# Mutating a nanobody against holo-[acyl-carrier-protein] synthase

The target is bacterial holo-[acyl-carrier-protein] synthase, the enzyme that attaches the phosphopantetheine arm to acyl carrier protein.

Target sequence: MIHLSIETKKLKDIGKIQKEINDFFTKREQTENQITLAGKLAAKDAFLKGIGIEQPTDFYKKVEIDKMPSGRPFIRILDSNLSQQLSEYKISISISHTKEEAAAICIRYK

The binder is a nanobody of 114 residues, numbered sequentially along the chain.

Starting sequence: QVQLVESGGGLVQVGGSLRLSCVVSGSTFSDYQIGWYRQAPGKRREMVADIITEDNIYYAGSVKGRFTISRDNAKKTSYLQMNNVKPEDTGVYYCRLQFDGGYWGQGTQVTVSS

The predicted pose of the binder on its target:
């Protein structure tokens, strides 16, 4: 079964996200520019929503959005319990941007 | 293409030791989590140990203090040192690289005999 989640973030809201950067991002992620951070947050929201996390605040730093050598984004799961629960799935993400919004898709399948 | 190949499985006596190896090819090994799972007959595959970072290593309660996971980035290899093995450690052991959506090896059989 394929599960799909889509989330967007308005770039006008990135200033608030930047002020709370330690709540949403790992240290490795915090070196990115504002547009990239918006895309990563959209991807984290899509992933967490897709696995049924309704209160994502405690989970944002349990995942990272990283890049393959090709530049394609992927999700790293930094929590062993979560990693074990999802180990039977393949998880793919895609991120895109406009001048106004970042959007991310998360697909989970076996 | 990323491939993982486990080796080092076999027959081991209760209380004995065994060292498993997992060689990764076709990918950058450094900076990605690598872990070991096992599957006993008729049971679900369970995580045994996971290297998240050098300073963040997970062990399942059933193996803590007996098993040690390590990695050698130059050789693109992870090791699982199994000490003081018990009958419940019997199963197929798999390594997993959390790169992209995750990659598995084919598994190596460990059988603990009394």

The site on the target spans strand residues M68, R72, F74 to I77, K90 and I91, helical residues R28, S80, S83, Q84 and L86, and loop residues P69, L78, S87 and Y89. The starting nanobody meets it with all three CDR loops and a few framework residues.

Every structure and every change in binding described here comes from computation, not measurement. Each round mutates the best design so far and is compared with it.

## Round 1: Y32->I

In the Y32->I variant, the binder's predicted hold on the target is far weaker. Y32, in CDR1, rests against the target's F74, whereas the variant cannot be placed reliably. Isoleucine may be too small to replace that ring in the present surroundings. The starting design stays.

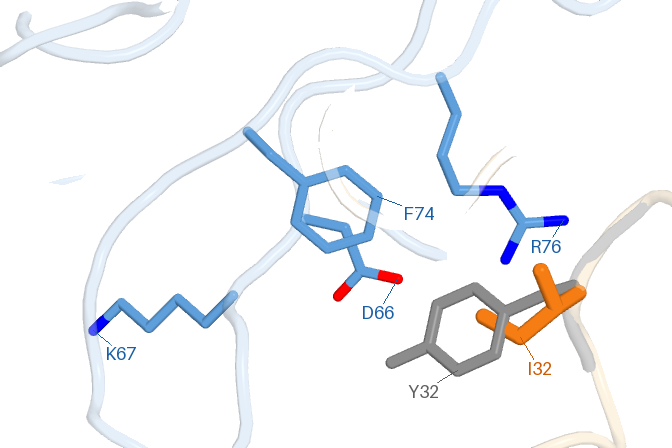
Y32->I, laid onto the earlier design's pose near target F74 and R76, with the old side chain gray, the new one orange and target residues blue. The close-ups each come from a single predicted structure, whose polar contacts are dashed; the text goes by what most predictions agree on, which may be fewer bonds.

## Round 2: Y58->N

The binder with Y58->N should bind more avidly than the starting design. Both side chains at this CDR2 position touch the target's S80, but their neighbors rearrange. Binder R96 and Q98 gain hydrogen bonds to target S83, and I52 reaches S80, while binder M47 loses its S80 contact and its hydrogen bond to Q84, and D100 leaves M68. The smaller amide may let the binder settle closer to the helix. N58 is carried forward.

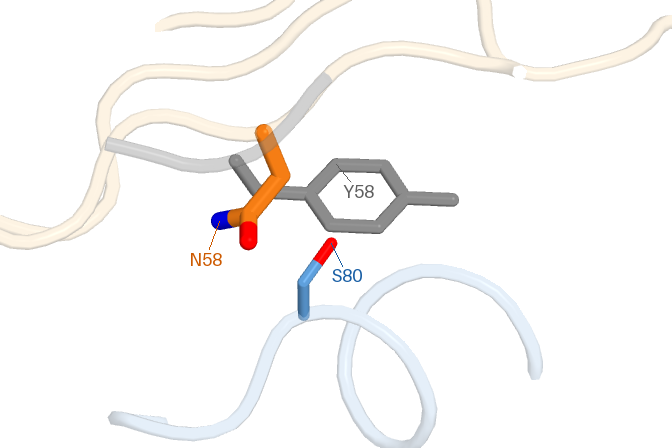
Y58->N beside target S80.

## Round 3: N58->E

Predicted affinity after N58->E is greatly reduced. Glutamate still touches the target's S80, and binder D100 regains M68, but three hydrogen bonds disappear: binder D50 to S80, R96 to the S83 backbone, and D100 to the I91 backbone. A longer, negatively charged side chain plausibly disturbs the acidic D50, which shares the same serine. N58 stays.

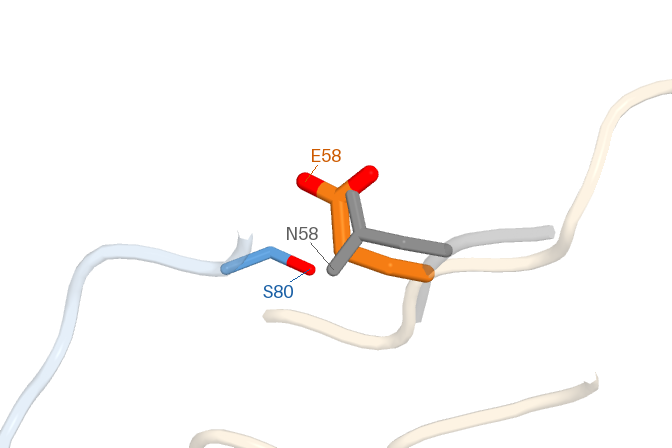
N58->E beside target S80.

## Round 4: Y32->F, I52->T and Y103->F

Once Y32->F, I52->T and Y103->F are made, the modelled interaction is severely undermined. Beforehand, Y32 lies against the target's M68 and F74, I52 in CDR2 against L78 and S80, and Y103 in CDR3 only grazes K90. The variant has no dependable placement. Threonine offers L78 less hydrocarbon, but the two lost tyrosine hydroxyls could also matter. All three mutations are dropped.

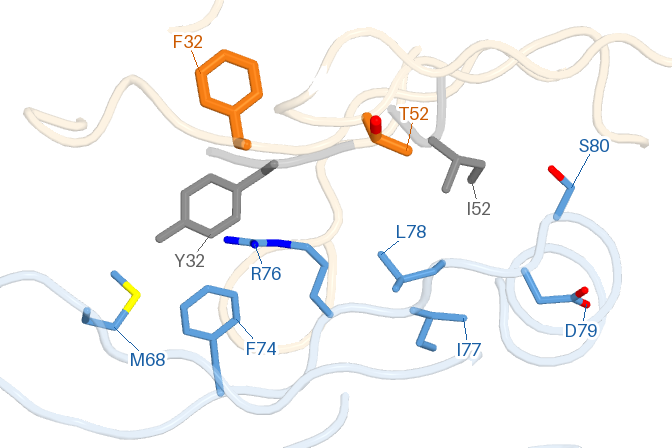
Y32->F and I52->T near target M68, F74, L78 and S80.

## Round 5: D100->S, G101->S and G102->N

The likely effect of D100->S, G101->S and G102->N is that binding gets much weaker. In CDR3, D100 forms a salt bridge with the target's R72 and a backbone hydrogen bond with I91, while G102's backbone bonds to K90. The variant sits differently: both serines merely brush the target, and N102 bonds to the backbone of target Y89. Losing the charge, the glycines' flexibility, or both could be responsible. None is kept.

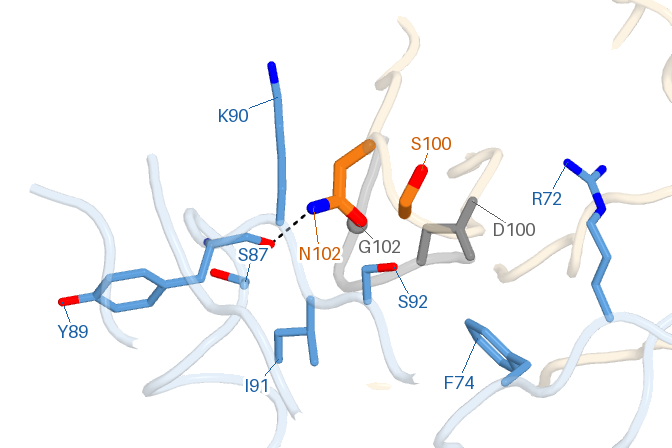
D100->S and G102->N near target R72, Y89, K90 and I91.

## Round 6: I52->Q

In the I52->Q variant, the binder's computed grip is far weaker, and no credible complex emerges. Isoleucine nestles against the target's L78 and S80. Glutamine puts a polar amide beside that leucine, probably giving up a useful hydrophobic contact. I52 remains.

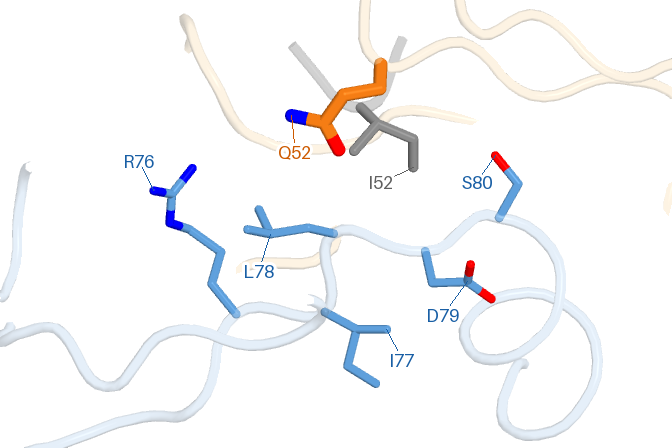
I52->Q near target L78 and S80.

## Round 7: Q98->F

The binder with Q98->F should bind far less avidly than the best design so far. Q98, in CDR3, lies against the target's I77 and hydrogen-bonds to S83; with phenylalanine, the binder's position becomes uncertain. The ring is bulkier and cannot replace the amide's hydrogen bond, and either could explain the loss. Q98 is retained.

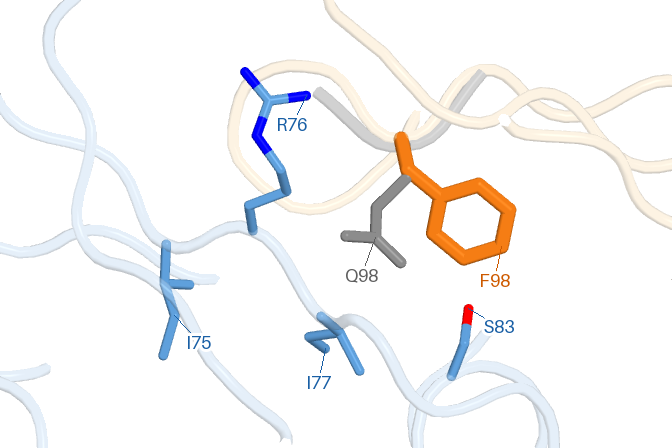
Q98->F, laid onto the earlier design's pose near target I77 and S83.

## Round 8: F99->L

Predicted affinity after F99->L is improved. F99, also in CDR3, touches the target's M68, while leucine contacts both M68 and F74. A smaller, branched hydrophobe seems to fit this nonpolar patch more closely than a flat ring does. L99 joins the best design so far.

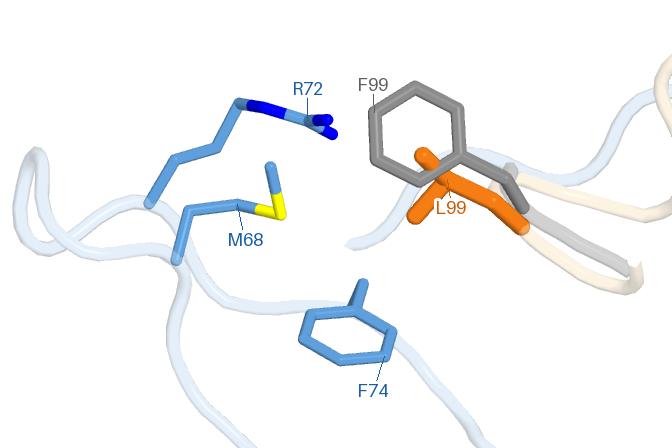
F99->L beside target M68, R72 and F74.

## Round 9: I52->L, N56->T and G101->K

Once I52->L, N56->T and G101->K are made, the interaction is expected to be badly undermined. I52 normally meets the target's L78 and S80, N56 in CDR2 skims L78, and G101 skims Y89 to I91. No trustworthy arrangement is found for the variant. Leucine changes the shape presented to L78, and lysine adds bulk and positive charge near target K90, but the causes cannot be separated. The set is discarded.

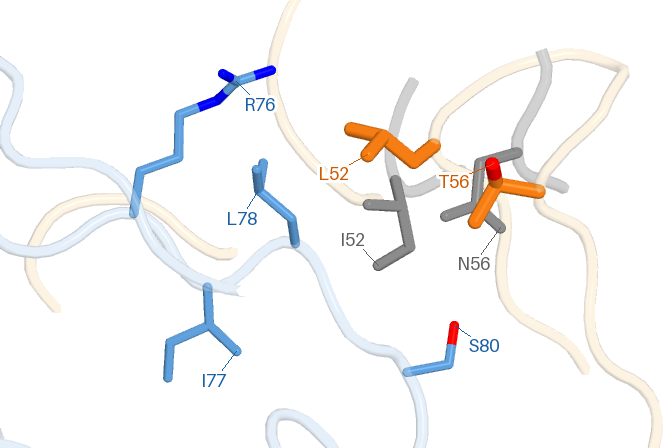
I52->L and N56->T near target L78 and S80.

## Round 10: T28->I, Y32->I and N56->D

The likely effect of T28->I, Y32->I and N56->D is that binding gets stronger. In CDR1, T28 has no lasting target contact, whereas I28 lies against the target's M68, P69 and F74. I32 keeps the tyrosine's contact with F74, and D56, like N56, only skims L78. Elsewhere, binder Q33 moves its hydrogen bond from the target's I77 backbone to S83, and I52 leaves S80.

Y32->I alone is strongly unfavorable in round 1, so context matters. Wider hydrophobic coverage by I28 is an attractive explanation, but nothing isolates it, and positions 58 and 99 have also changed since then. All three mutations are carried forward.

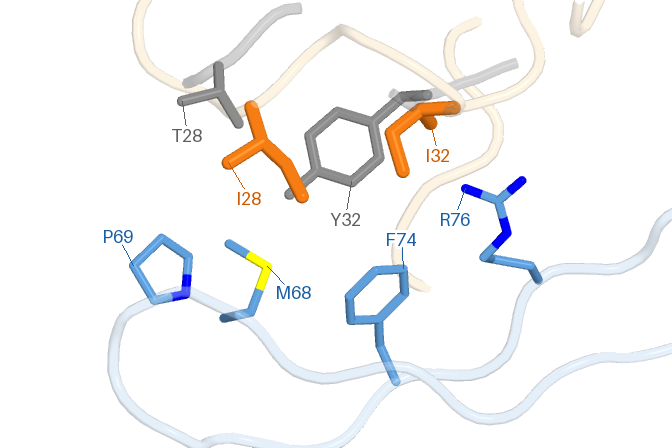
T28->I and Y32->I near target M68, P69 and F74.

## Round 11: L99->E

In the L99->E variant, the binder's predicted hold is far weaker. L99 now leans on the target's F74, while the glutamate variant finds no convincing position. Burying a carboxylate against this nonpolar patch would be costly, even with target R72 nearby. L99 stays.

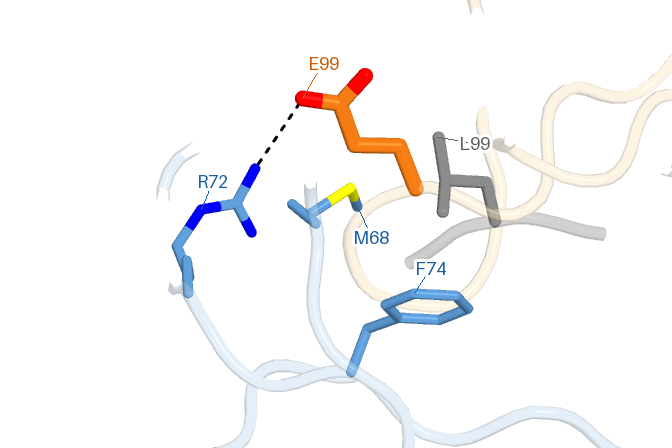
L99->E near target M68, R72 and F74.

## Round 12: N58->D

The binder with N58->D should bind less avidly than the best design so far. Aspartate keeps the contact with target S80 and adds a hydrogen bond to it, and binder D31 gains a salt bridge with target R28. These gains do not explain the decline. Together with round 3, it suggests that negative charge is unwelcome here, even at asparagine's size. N58 is kept.

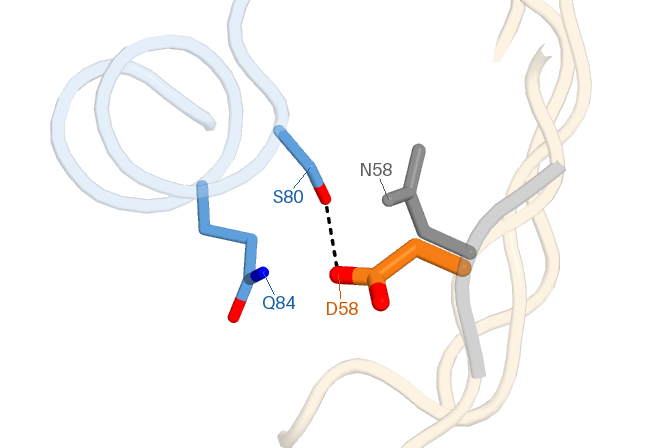
N58->D beside target S80 and Q84.

## Round 13: Q98->Y

Computed affinity after Q98->Y is sharply reduced, and the binder cannot be located with any certainty. In the current design, Q98 touches the target's I77 and hydrogen-bonds to its backbone. Tyrosine can hydrogen-bond too, yet fares poorly, as phenylalanine does, suggesting that the site needs a slim polar group at glutamine's reach. Q98 remains.

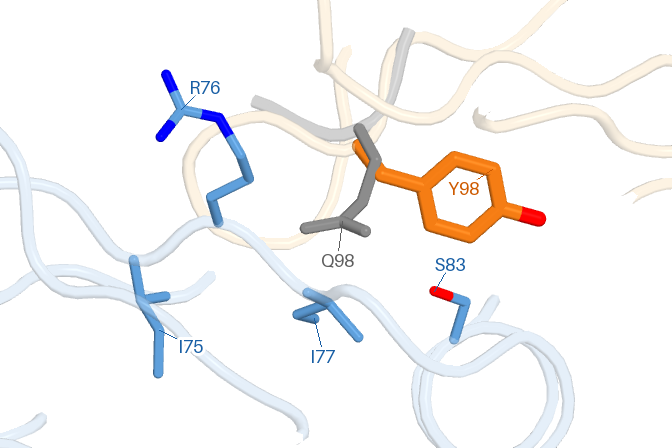
Q98->Y near target I77 and S83.

## Round 14: Q98->L, D100->Y and Y103->K

Once Q98->L, D100->Y and Y103->K are made, the predicted interaction is greatly undermined, leaving no reliable complex. Leucine cannot reproduce Q98's hydrogen bond to target I77, and tyrosine cannot form D100's salt bridge with R72. Lysine also puts a positive charge where Y103 grazes target K90. Any of these could contribute, and none is adopted.

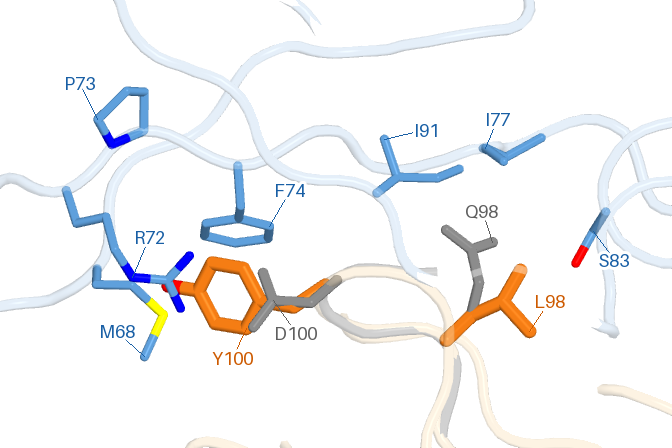
Q98->L and D100->Y, laid onto the earlier design's pose near target R72, I77 and I91.

## Round 15: I28->Y, Q33->T and N58->Y

The likely effect of I28->Y, Q33->T and N58->Y is that binding gets much weaker. Y28 keeps the target's M68 and P69 but loses F74. The shorter T33 gives up the S83 hydrogen bond and only brushes R76.

Y58 still touches target S80, and binder M47 recovers the contacts it loses in round 2. However, binder D50 loses its bond to S80, and I52 shifts from L78 to R76. With several parts of the interface disturbed, no single mutation can be blamed. All are dropped.

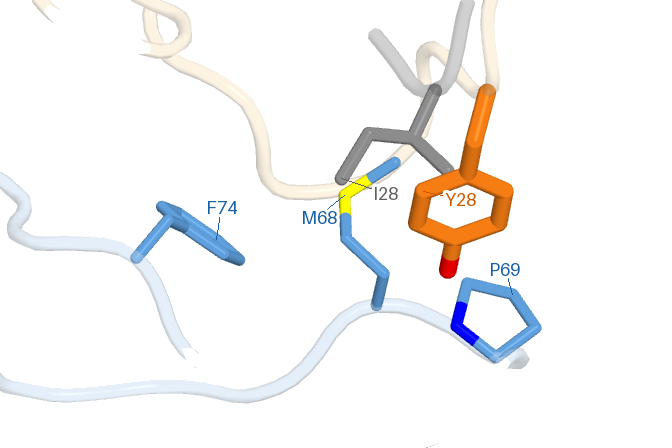
I28->Y near target M68, P69 and F74.

## Round 16: D56->V, R96->K and Y103->Q

In the D56->V, R96->K and Y103->Q variant, the binder's modelled hold is far weaker, and its placement is unresolved. D56 and Y103 make only glancing contacts, but R96, in CDR3, hydrogen-bonds to both the side chain and backbone of target S83 and rests on S87. Lysine keeps the charge without arginine's broad array of donors, making it the leading suspect, though it is not tested alone. The design is left unchanged.

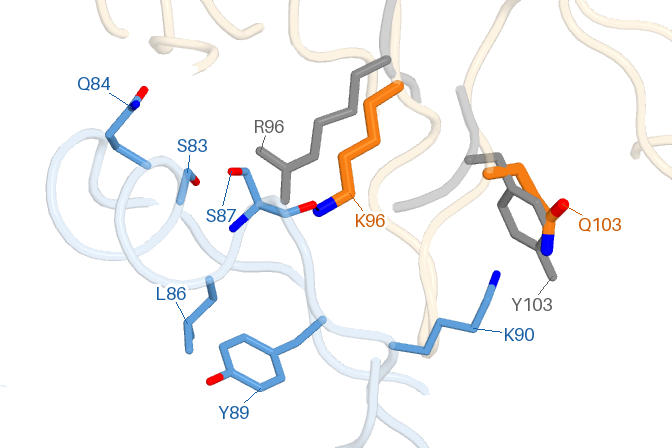
R96->K and Y103->Q near target S83, S87 and K90.

## Round 17: Q33->W

The binder with Q33->W should bind far less avidly than the best design so far. Q33 hydrogen-bonds to the target's S83; tryptophan instead bonds to the I77 backbone and spreads over L78, D79, S80 and S83. Further contacts appear, including a salt bridge from binder D31 to target R28. Yet binder Q98 loses its own bond to I77, and framework Y37 leaves target S87. The large ring may gain its contacts by displacing better ones. Q33 stays.

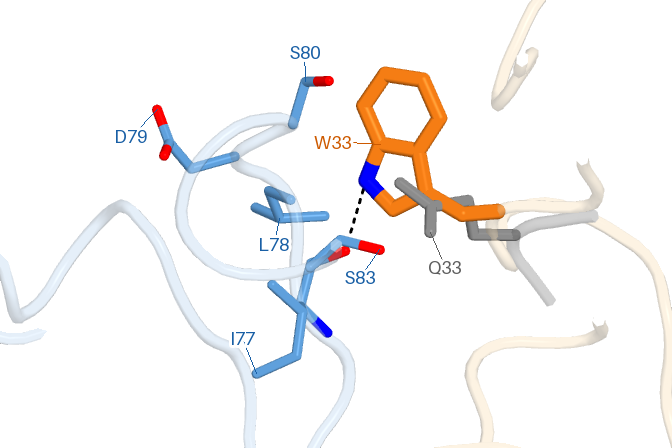
Q33->W beside target I77, L78, D79, S80 and S83.

## The best design overall

The best design comes from round 10 and carries T28->I, Y32->I, N56->D, Y58->N and F99->L. It is predicted to bind far better than the starting nanobody, and its interface is modelled with confidence.

Final sequence: QVQLVESGGGLVQVGGSLRLSCVVSGSIFSDIQIGWYRQAPGKRREMVADIITEDDINYAGSVKGRFTISRDNAKKTSYLQMNNVKPEDTGVYYCRLQLDGGYWGQGTQVTVSS

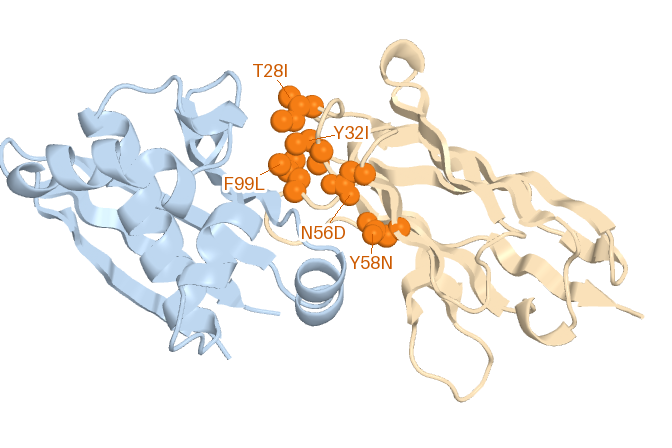
The whole final complex, with the target pale blue, the binder pale orange and side chains that differ from the start as orange spheres.

## What this target wants from a binder

On the target's M68, P69 and F74 patch, the predictions favor branched hydrophobic side chains: binder L99, with I28 and I32 supported only as part of a combination. They also favor keeping binder I52 against target L78.

Around the target's I77, S80 and S83, they favor precisely placed polar groups. Binder Q98 bonds to the I77 backbone, Q33 and R96 to S83, and D50 to S80, beside which a small, neutral N58 does best of the residues tried.

The best design also keeps binder D100 paired with target R72, and backbone hydrogen bonds from binder D31, D100 and G102 to target R76, I91 and K90. Framework Y37 and W104 cover target S87, and M47 covers Q84. None of these is tested alone.

The predictions argue against acids at binder positions 58 and 99, aromatic rings at 98, tryptophan at 33 and glutamine at 52. At this site, they favor preserving the polar network over adding contacts with larger side chains.